Target, a DUF4286 family protein from Gammaproteobacteria: MQTYTFIVLTNPSEGSEEEYNRWYEEQHIPDLLKVPGVIGAQRFRMAHDPMQANPLWRYLVIYELQTEDPKEVMDEVLRRVGGETMPMSEALDPHLFAVVYEPVSVGGGAP

Starting antibody Fv, numbered sequentially along each chain: VH: QVQLQQSGPGLVKPSGTLSLTCAVSGASISGGGYWSWVRQSPGRGLEWIGGIFYSGGALYSPSLKSRVTMSVDQPKNQFSLHLTSVTAADTAVYYCARGGNKDDYWGQGTLVTVSS VL: DIQLTQSPSSLSVSVGDRVTITCRASQALYYPPAWYQQKPGKAPKLLLYAADKLQSGVPSRFSGSGSGTDFTLTISSLQPEDFATYYCQHIGLYVFFGGGTKVEIK

A model of the two together, with the target as the first chain:
């Protein structure tokens, strides 16, 4: 078993930010946490843009995965998307970015 | 009622630049949304070219990103497509659109022919 | 890149027939697909979004289903105005369309 970080960048649909946040917190995050291998989630909103890059996405979710194969977890998530166990909201703009990262170890280790 | 009206030349010479403009009424581009361009070759399917947020940030199709730019003219409430180094393969009907979840607003379409 | 393969590429049918069109994705989709109808010389028209949700003003004879990589559009009883080309669409980071299914009169 190894830990991975699953990063998702999204926006609310125009005019739907309140509904988007409610759906994310009350419906979507709980549904993601029911997928075997998804063990944690934290939502974030962009607080500061120090490079003045004007990023395309204002919201971030970081999921913690614990699995031998993150592809299997992601396949199951994607299998559920849009079904009764993971309903999607029209308040979510579908243009999103999603990537799974693995931990990188460096010599010297932790104390 | 949101309406999209396209303008621009329908004939472009090879190696030239294809330029189209989409004028928006019934909504403000600065009010949000995702404003896109889609093309369709005769007898072929639809191909997404890219789109632009009101802030000027853009996502482009990977196959076209080296030749495409898009821009917003907020005072005129217009957004534009520029495709450089065109060939006969770029001959298509070009549509502007406001996309997203259930948004379904399209321009009237512009046939652009690339011919010497 | 996500590839959307529609089947069949064309079909000949009669008014009143049940029509089923499939869209298969090369990988599972990040958001449920949309379906568009297009008639010659016209812009595409949204029929269904999020796989099975009917756009306002679209007749109830149109329905959608599916999950993961396999999605279908069904016309329960074909009407004369339904002869058109149908496209599935996925939106994720980028936008992809299926190759289209032309529904023609027999």

All structures and binding changes described here are computational predictions, not experimental observations.

## Candidate 1

If you try heavy G57L in the starting antibody, what outcome for binding do you anticipate?

Prediction: A large decline. Heavy Gly57, in CDR-H2, only grazes target Leu56, and the leucine variant cannot be placed reliably on the target. The loop may need glycine's small size or backbone freedom. The starting antibody remains the working design.

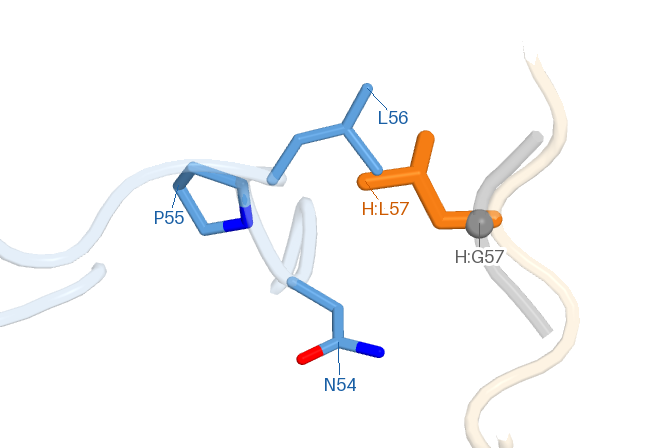
Heavy G57L overlaid on the earlier pose near target Asn54, Pro55 and Leu56, with the old side chain gray, the new one orange and target residues blue. Each close-up shows one of several predicted models, with close polar atoms joined by dashes; the text goes by what most predictions agree on, which may be fewer bonds.

## Candidate 2

What is the net effect on binding when the working design acquires heavy F53D/L59T?

Prediction: Essentially no net effect. Both original CDR-H2 residues rest against target Leu56. Heavy Asp53 merely brushes target Pro55 and Leu56, heavy Thr59 makes no lasting contact, and light CDR-L3 loses contacts with target Leu96 and Phe97. These losses leave the neutral result unexplained. Neither mutation is kept.

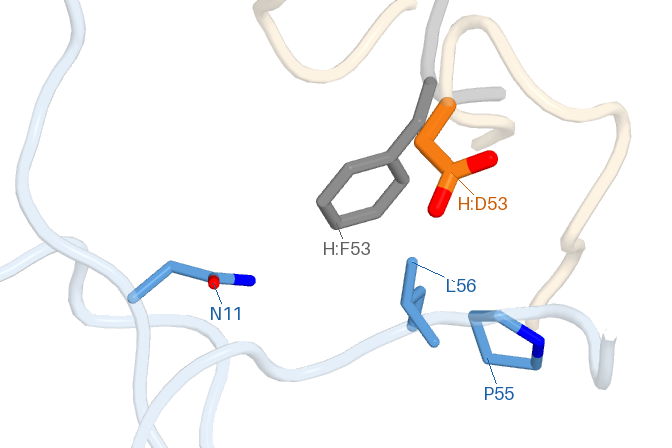
Heavy F53D beside target Asn11, Pro55 and Leu56.

## Candidate 3

Where does heavy Y34H/light I91K belong: stronger binder, weaker binder or no change?

Prediction: No appreciable change. In CDR-H1, heavy His34 preserves the tyrosine's contact with target His95. In CDR-L3, light Lys91 retains the isoleucine's packing against target Pro94 but not His95. New hydrogen bonds from the light backbone to target His95 may offset losses elsewhere, including heavy Lys102's salt bridge to target Glu90. The working design stays as it is.

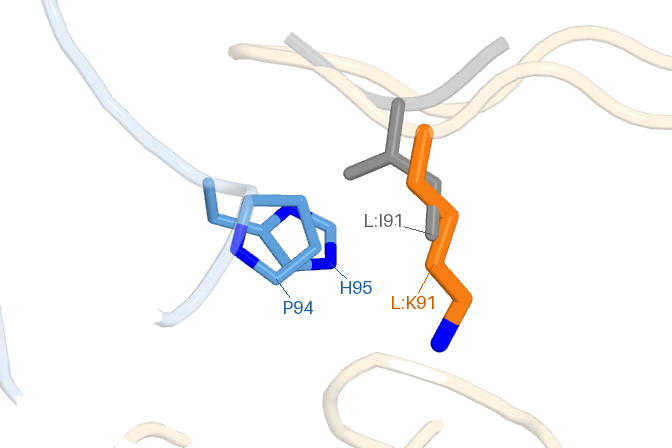
Light I91K beside target Pro94 and His95.

## Candidate 4

What would you expect light Y49R/L93F to do to binding?

Prediction: An improvement. Light Tyr49, a framework residue, hardly reaches target Glu90, whereas arginine forms a salt bridge with it, replacing the one from heavy Lys102. In CDR-L3, light Phe93 keeps the leucine's packing against target Trp57 and Phe97 and its backbone hydrogen bond with target Leu96. The new charge pair, a better fit among aromatic rings, or both could be responsible. Both mutations join the working design.

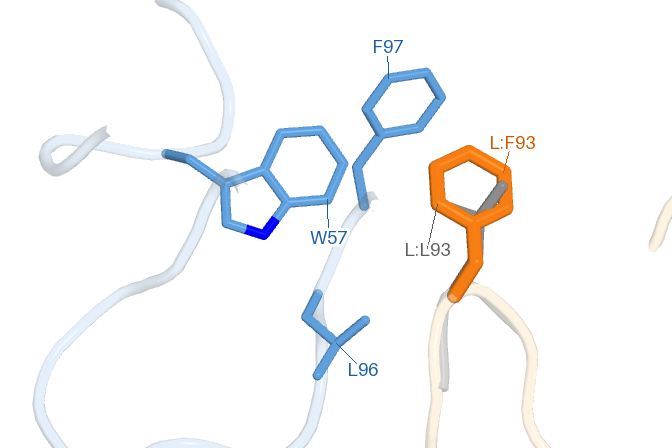
Light L93F with target Trp57, Leu96 and Phe97.

## Candidate 5

On balance, how does binding respond to heavy F53Y/S55T?

Prediction: Little or no net effect. Heavy Phe53 now lies against target Leu56 and His95, while tyrosine meets target Asn11 instead. Heavy Thr55, which has a hydroxyl like serine, keeps the hydrogen bond to the backbone of target Pro55 but gives up packing on Leu56. The exchanges seem roughly to cancel, and neither mutation is adopted here.

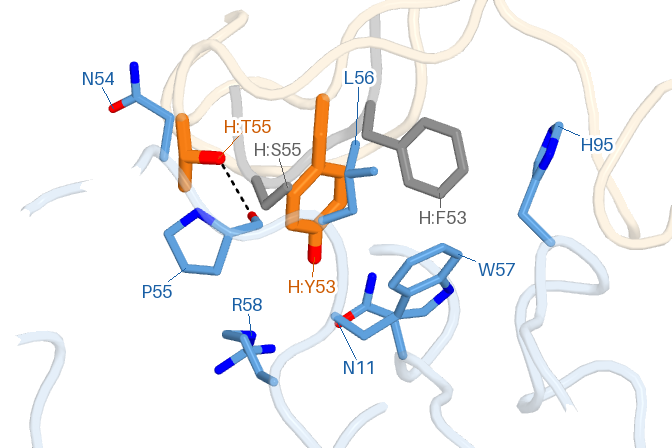
Heavy F53Y/S55T near target Asn11, Pro55, Leu56 and His95.

## Candidate 6

Does heavy F53T with light Y31A/G92H give a stronger binder, a weaker binder or no change?

Prediction: A much weaker binder. No dependable bound structure emerges. In the working design, light Tyr31 of CDR-L1 lies across target Met88, Ser89, Leu92 and Pro94 and hydrogen-bonds to the Ser89 backbone, while light Gly92 pairs backbone to backbone with target Leu96. Removing the rings of light Tyr31 and heavy Phe53 could cost packing, and histidine could crowd CDR-L3, but these effects cannot be separated here. All are discarded.

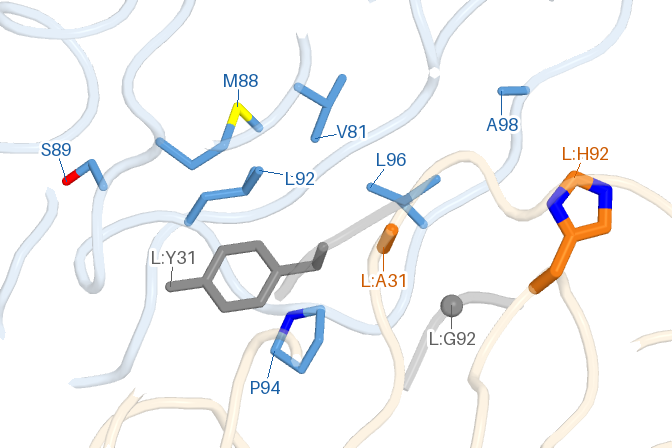
Light Y31A/G92H near target Met88, Ser89, Leu92, Pro94 and Leu96.

## Candidate 7

If you try heavy F53L/S55K/L59P, what should happen to binding?

Prediction: A decline. Heavy Leu53 still meets target Leu56 but loses His95. Heavy Lys55 leans on target Asn54 without serine's hydrogen bond to target Pro55, and heavy Pro59 loses the leucine's contact with target Leu56. Since candidate 2 tolerates reduced packing here, the lost bond or proline's backbone constraint may matter more. The mutations are dropped.

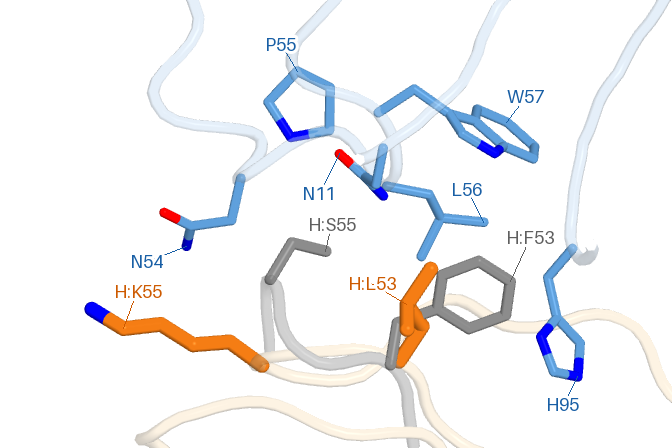
Heavy F53L/S55K near target Asn54, Pro55, Leu56 and His95.

## Candidate 8

What is the net effect of heavy G32I/light Y31N?

Prediction: A net loss in binding. Heavy Ile32 in CDR-H1 packs against target Glu14, which glycine scarcely reaches. Light Asn31 contacts target Pro94 and hydrogen-bonds to its backbone, but forfeits the tyrosine's hold on target Met88, Ser89 and Leu92. A small amide probably covers this largely hydrophobic patch poorly, though the heavy mutation may also contribute. Neither is kept.

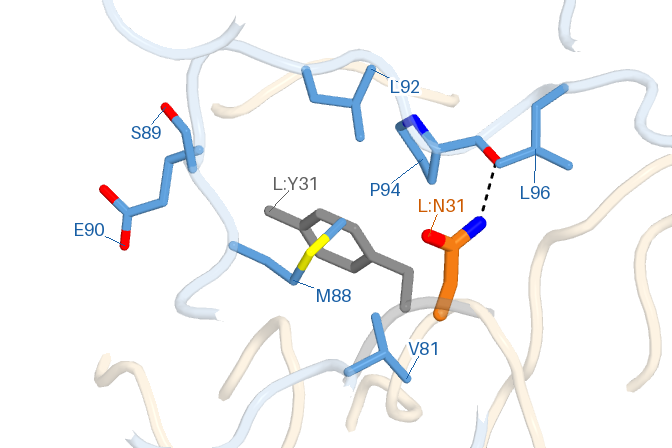
Light Y31N beside target Met88, Ser89, Leu92 and Pro94.

## Candidate 9

How would you classify light I91L/G92W: stronger, weaker or unchanged?

Prediction: A far weaker binder. Light Ile91 normally sits against target Pro94 and His95, beside the backbone bond from light Gly92 to target Leu96. The variant has no reliable placement. Tryptophan may block that close approach, and leucine's different branching may fit less well. The working design is unchanged.

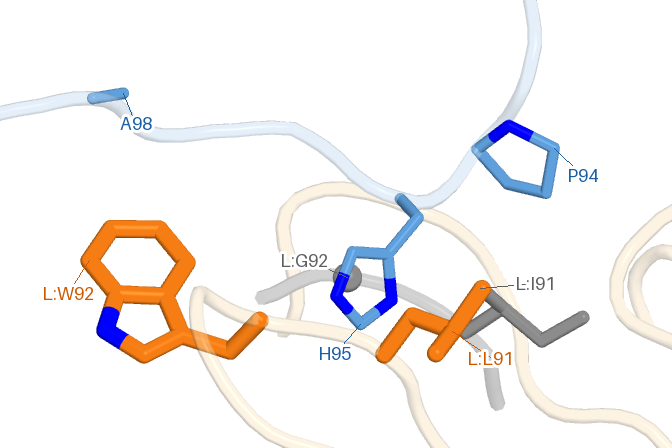
Light I91L/G92W near target Pro94, His95 and Ala98.

## Candidate 10

What outcome do you anticipate from heavy F53Y/L59D with light Y30S?

Prediction: A large improvement. Heavy Tyr53 keeps the ring contact with target Leu56, though not His95, and gains a hydrogen bond to target Asp93, whose carboxylate suits a hydroxyl donor. Heavy Asp59 touches target Leu56 as leucine does. In CDR-L1, light Ser30 only skims target Leu78, against which the tyrosine packs.

The new hydrogen bond is a plausible contributor, but heavy F53Y brings neither that bond nor a gain in candidate 5, so its partners probably matter. All three mutations are carried forward.

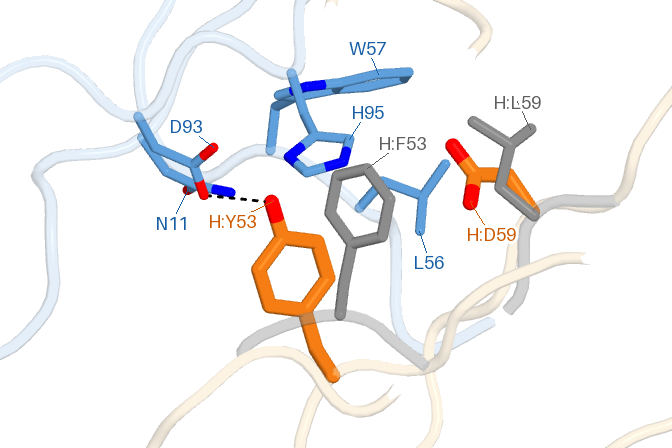
Heavy F53Y/L59D near target Leu56, Asp93 and His95.

## Candidate 11

What is the net effect on binding of adding light I91Y?

Prediction: A large net loss. Light Ile91 fits against target Pro94 and His95, but tyrosine yields no trustworthy complex. Flexible lysine is tolerated here in candidate 3, so the trouble is probably the broad, rigid ring. Isoleucine stays.

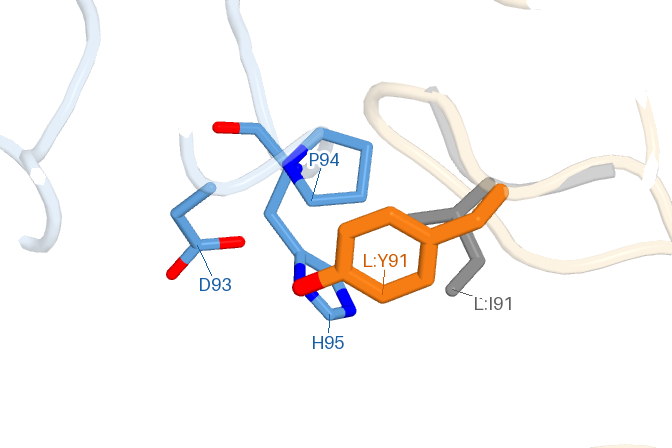
Light I91Y overlaid on the earlier pose beside target Asp93, Pro94 and His95.

## Candidate 12

Is heavy S55A/A58P with light F93R a stronger binder, a weaker one or no different?

Prediction: A much weaker binder. Its bound arrangement is uncertain. Arginine puts a charge where light Phe93 meets target Trp57 and Phe97, a likely mismatch. In CDR-H2, heavy Ser55 bonds through its backbone to target Asn54 and heavy Ala58 grazes target Leu56, and proline could distort this loop. No single cause is isolated, and nothing is retained.

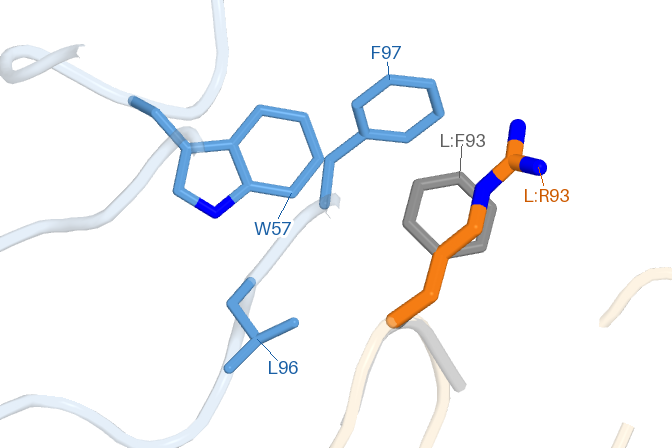
Light F93R overlaid on the earlier pose beside target Trp57, Leu96 and Phe97.

## Candidate 13

If you try light G92H alone, what do you expect?

Prediction: A steep decline. Light Gly92 makes a backbone hydrogen bond with target Leu96, and this mutation is enough to leave no convincing bound structure. Together with candidates 6 and 9, it suggests that the backbones approach too closely for a bulky side chain, or that the loop needs a shape glycine favors. Glycine stays.

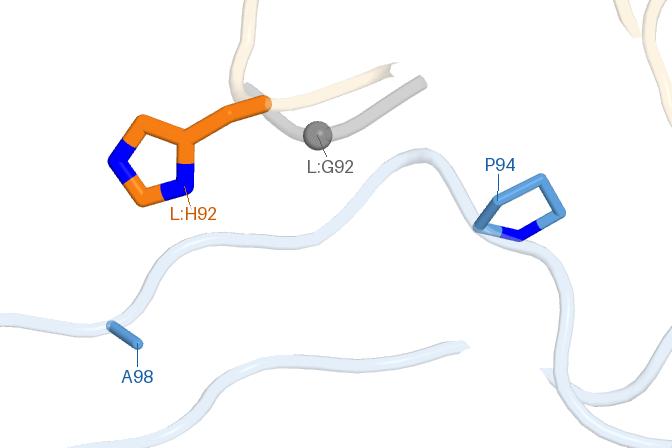
Light G92H near target Pro94 and Ala98.

## Candidate 14

What does heavy G33P do to binding overall?

Prediction: A net loss. Proline in CDR-H1 packs against target Glu14, which heavy Gly33 only brushes. However, hydrogen bonds from heavy Tyr53 to target Asp93 and from light Phe93 to target Leu96 disappear, as does heavy Asp59's contact with target Leu56. A stiffer loop may shift the wider interface. The mutation is set aside.

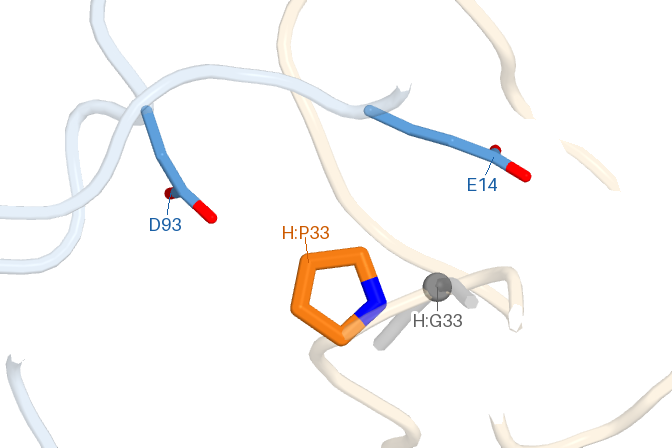
Heavy G33P near target Glu14 and Asp93.

## Candidate 15

Which bin fits heavy A58R: stronger binder, weaker binder or no change?

Prediction: Stronger binder. Alanine and arginine alike only graze target Leu56 from CDR-H2. Heavy Asp59 loses its packing on that residue, and light Phe93 loses its backbone bond with target Leu96, so the contacts do not explain the gain. The mutation is kept.

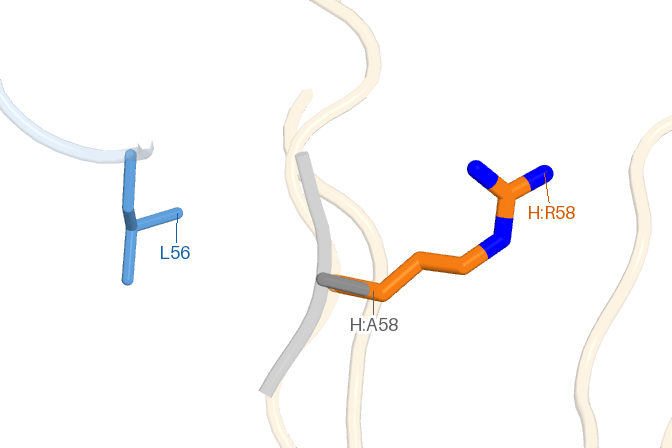
Heavy A58R beside target Leu56.

## What this target wants

The best design is candidate 15, carrying heavy F53Y/A58R/L59D and light Y30S/Y49R/L93F. It is predicted to bind far better than the starting antibody, with a confidently modelled interface.

Its sequence: VH: QVQLQQSGPGLVKPSGTLSLTCAVSGASISGGGYWSWVRQSPGRGLEWIGGIYYSGGRDYSPSLKSRVTMSVDQPKNQFSLHLTSVTAADTAVYYCARGGNKDDYWGQGTLVTVSS VL: DIQLTQSPSSLSVSVGDRVTITCRASQALSYPPAWYQQKPGKAPKLLLRAADKLQSGVPSRFSGSGSGTDFTLTISSLQPEDFATYYCQHIGFYVFFGGGTKVEIK

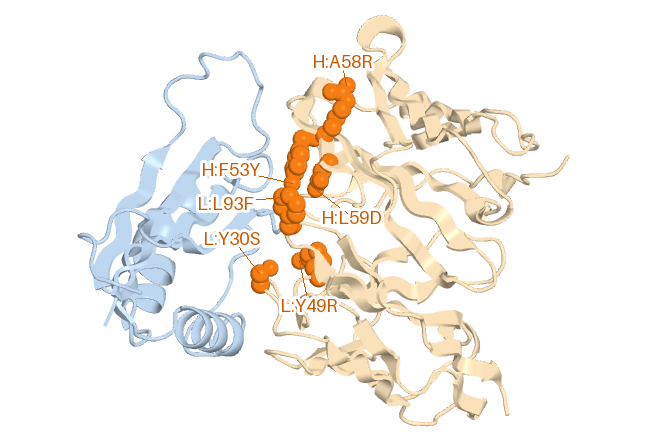
The whole final complex, with the target pale blue, the binder pale orange and side chains that differ from the start as orange spheres.

The predictions favor a light chain fitted closely to the target's stretch from Met88 to Phe97. That means tyrosine at light 31 to cover target Met88, Leu92 and Pro94, isoleucine at light 91 against target Pro94 and His95, and glycine at light 92 for backbone pairing with target Leu96. They also favor, as a pair, an aromatic ring at light 93 against target Trp57 and Phe97 and a positive charge at light 49 facing target Glu90.

On the heavy chain, the favored design has Tyr53 hydrogen-bonding to target Asp93, a ring at position 34 against target His95, and Arg98, never varied, forming a salt bridge with target Glu14. Heavy Arg58 helps for unclear reasons, while heavy 59 and light 30 need not be large or hydrophobic.

The predictions argue against bulk at light 92, tyrosine at light 91, leucine at heavy 57 and proline at heavy 33. Shrinking light Tyr31 or placing a charge at light 93 also looks unfavorable, although that evidence comes only from combined mutations.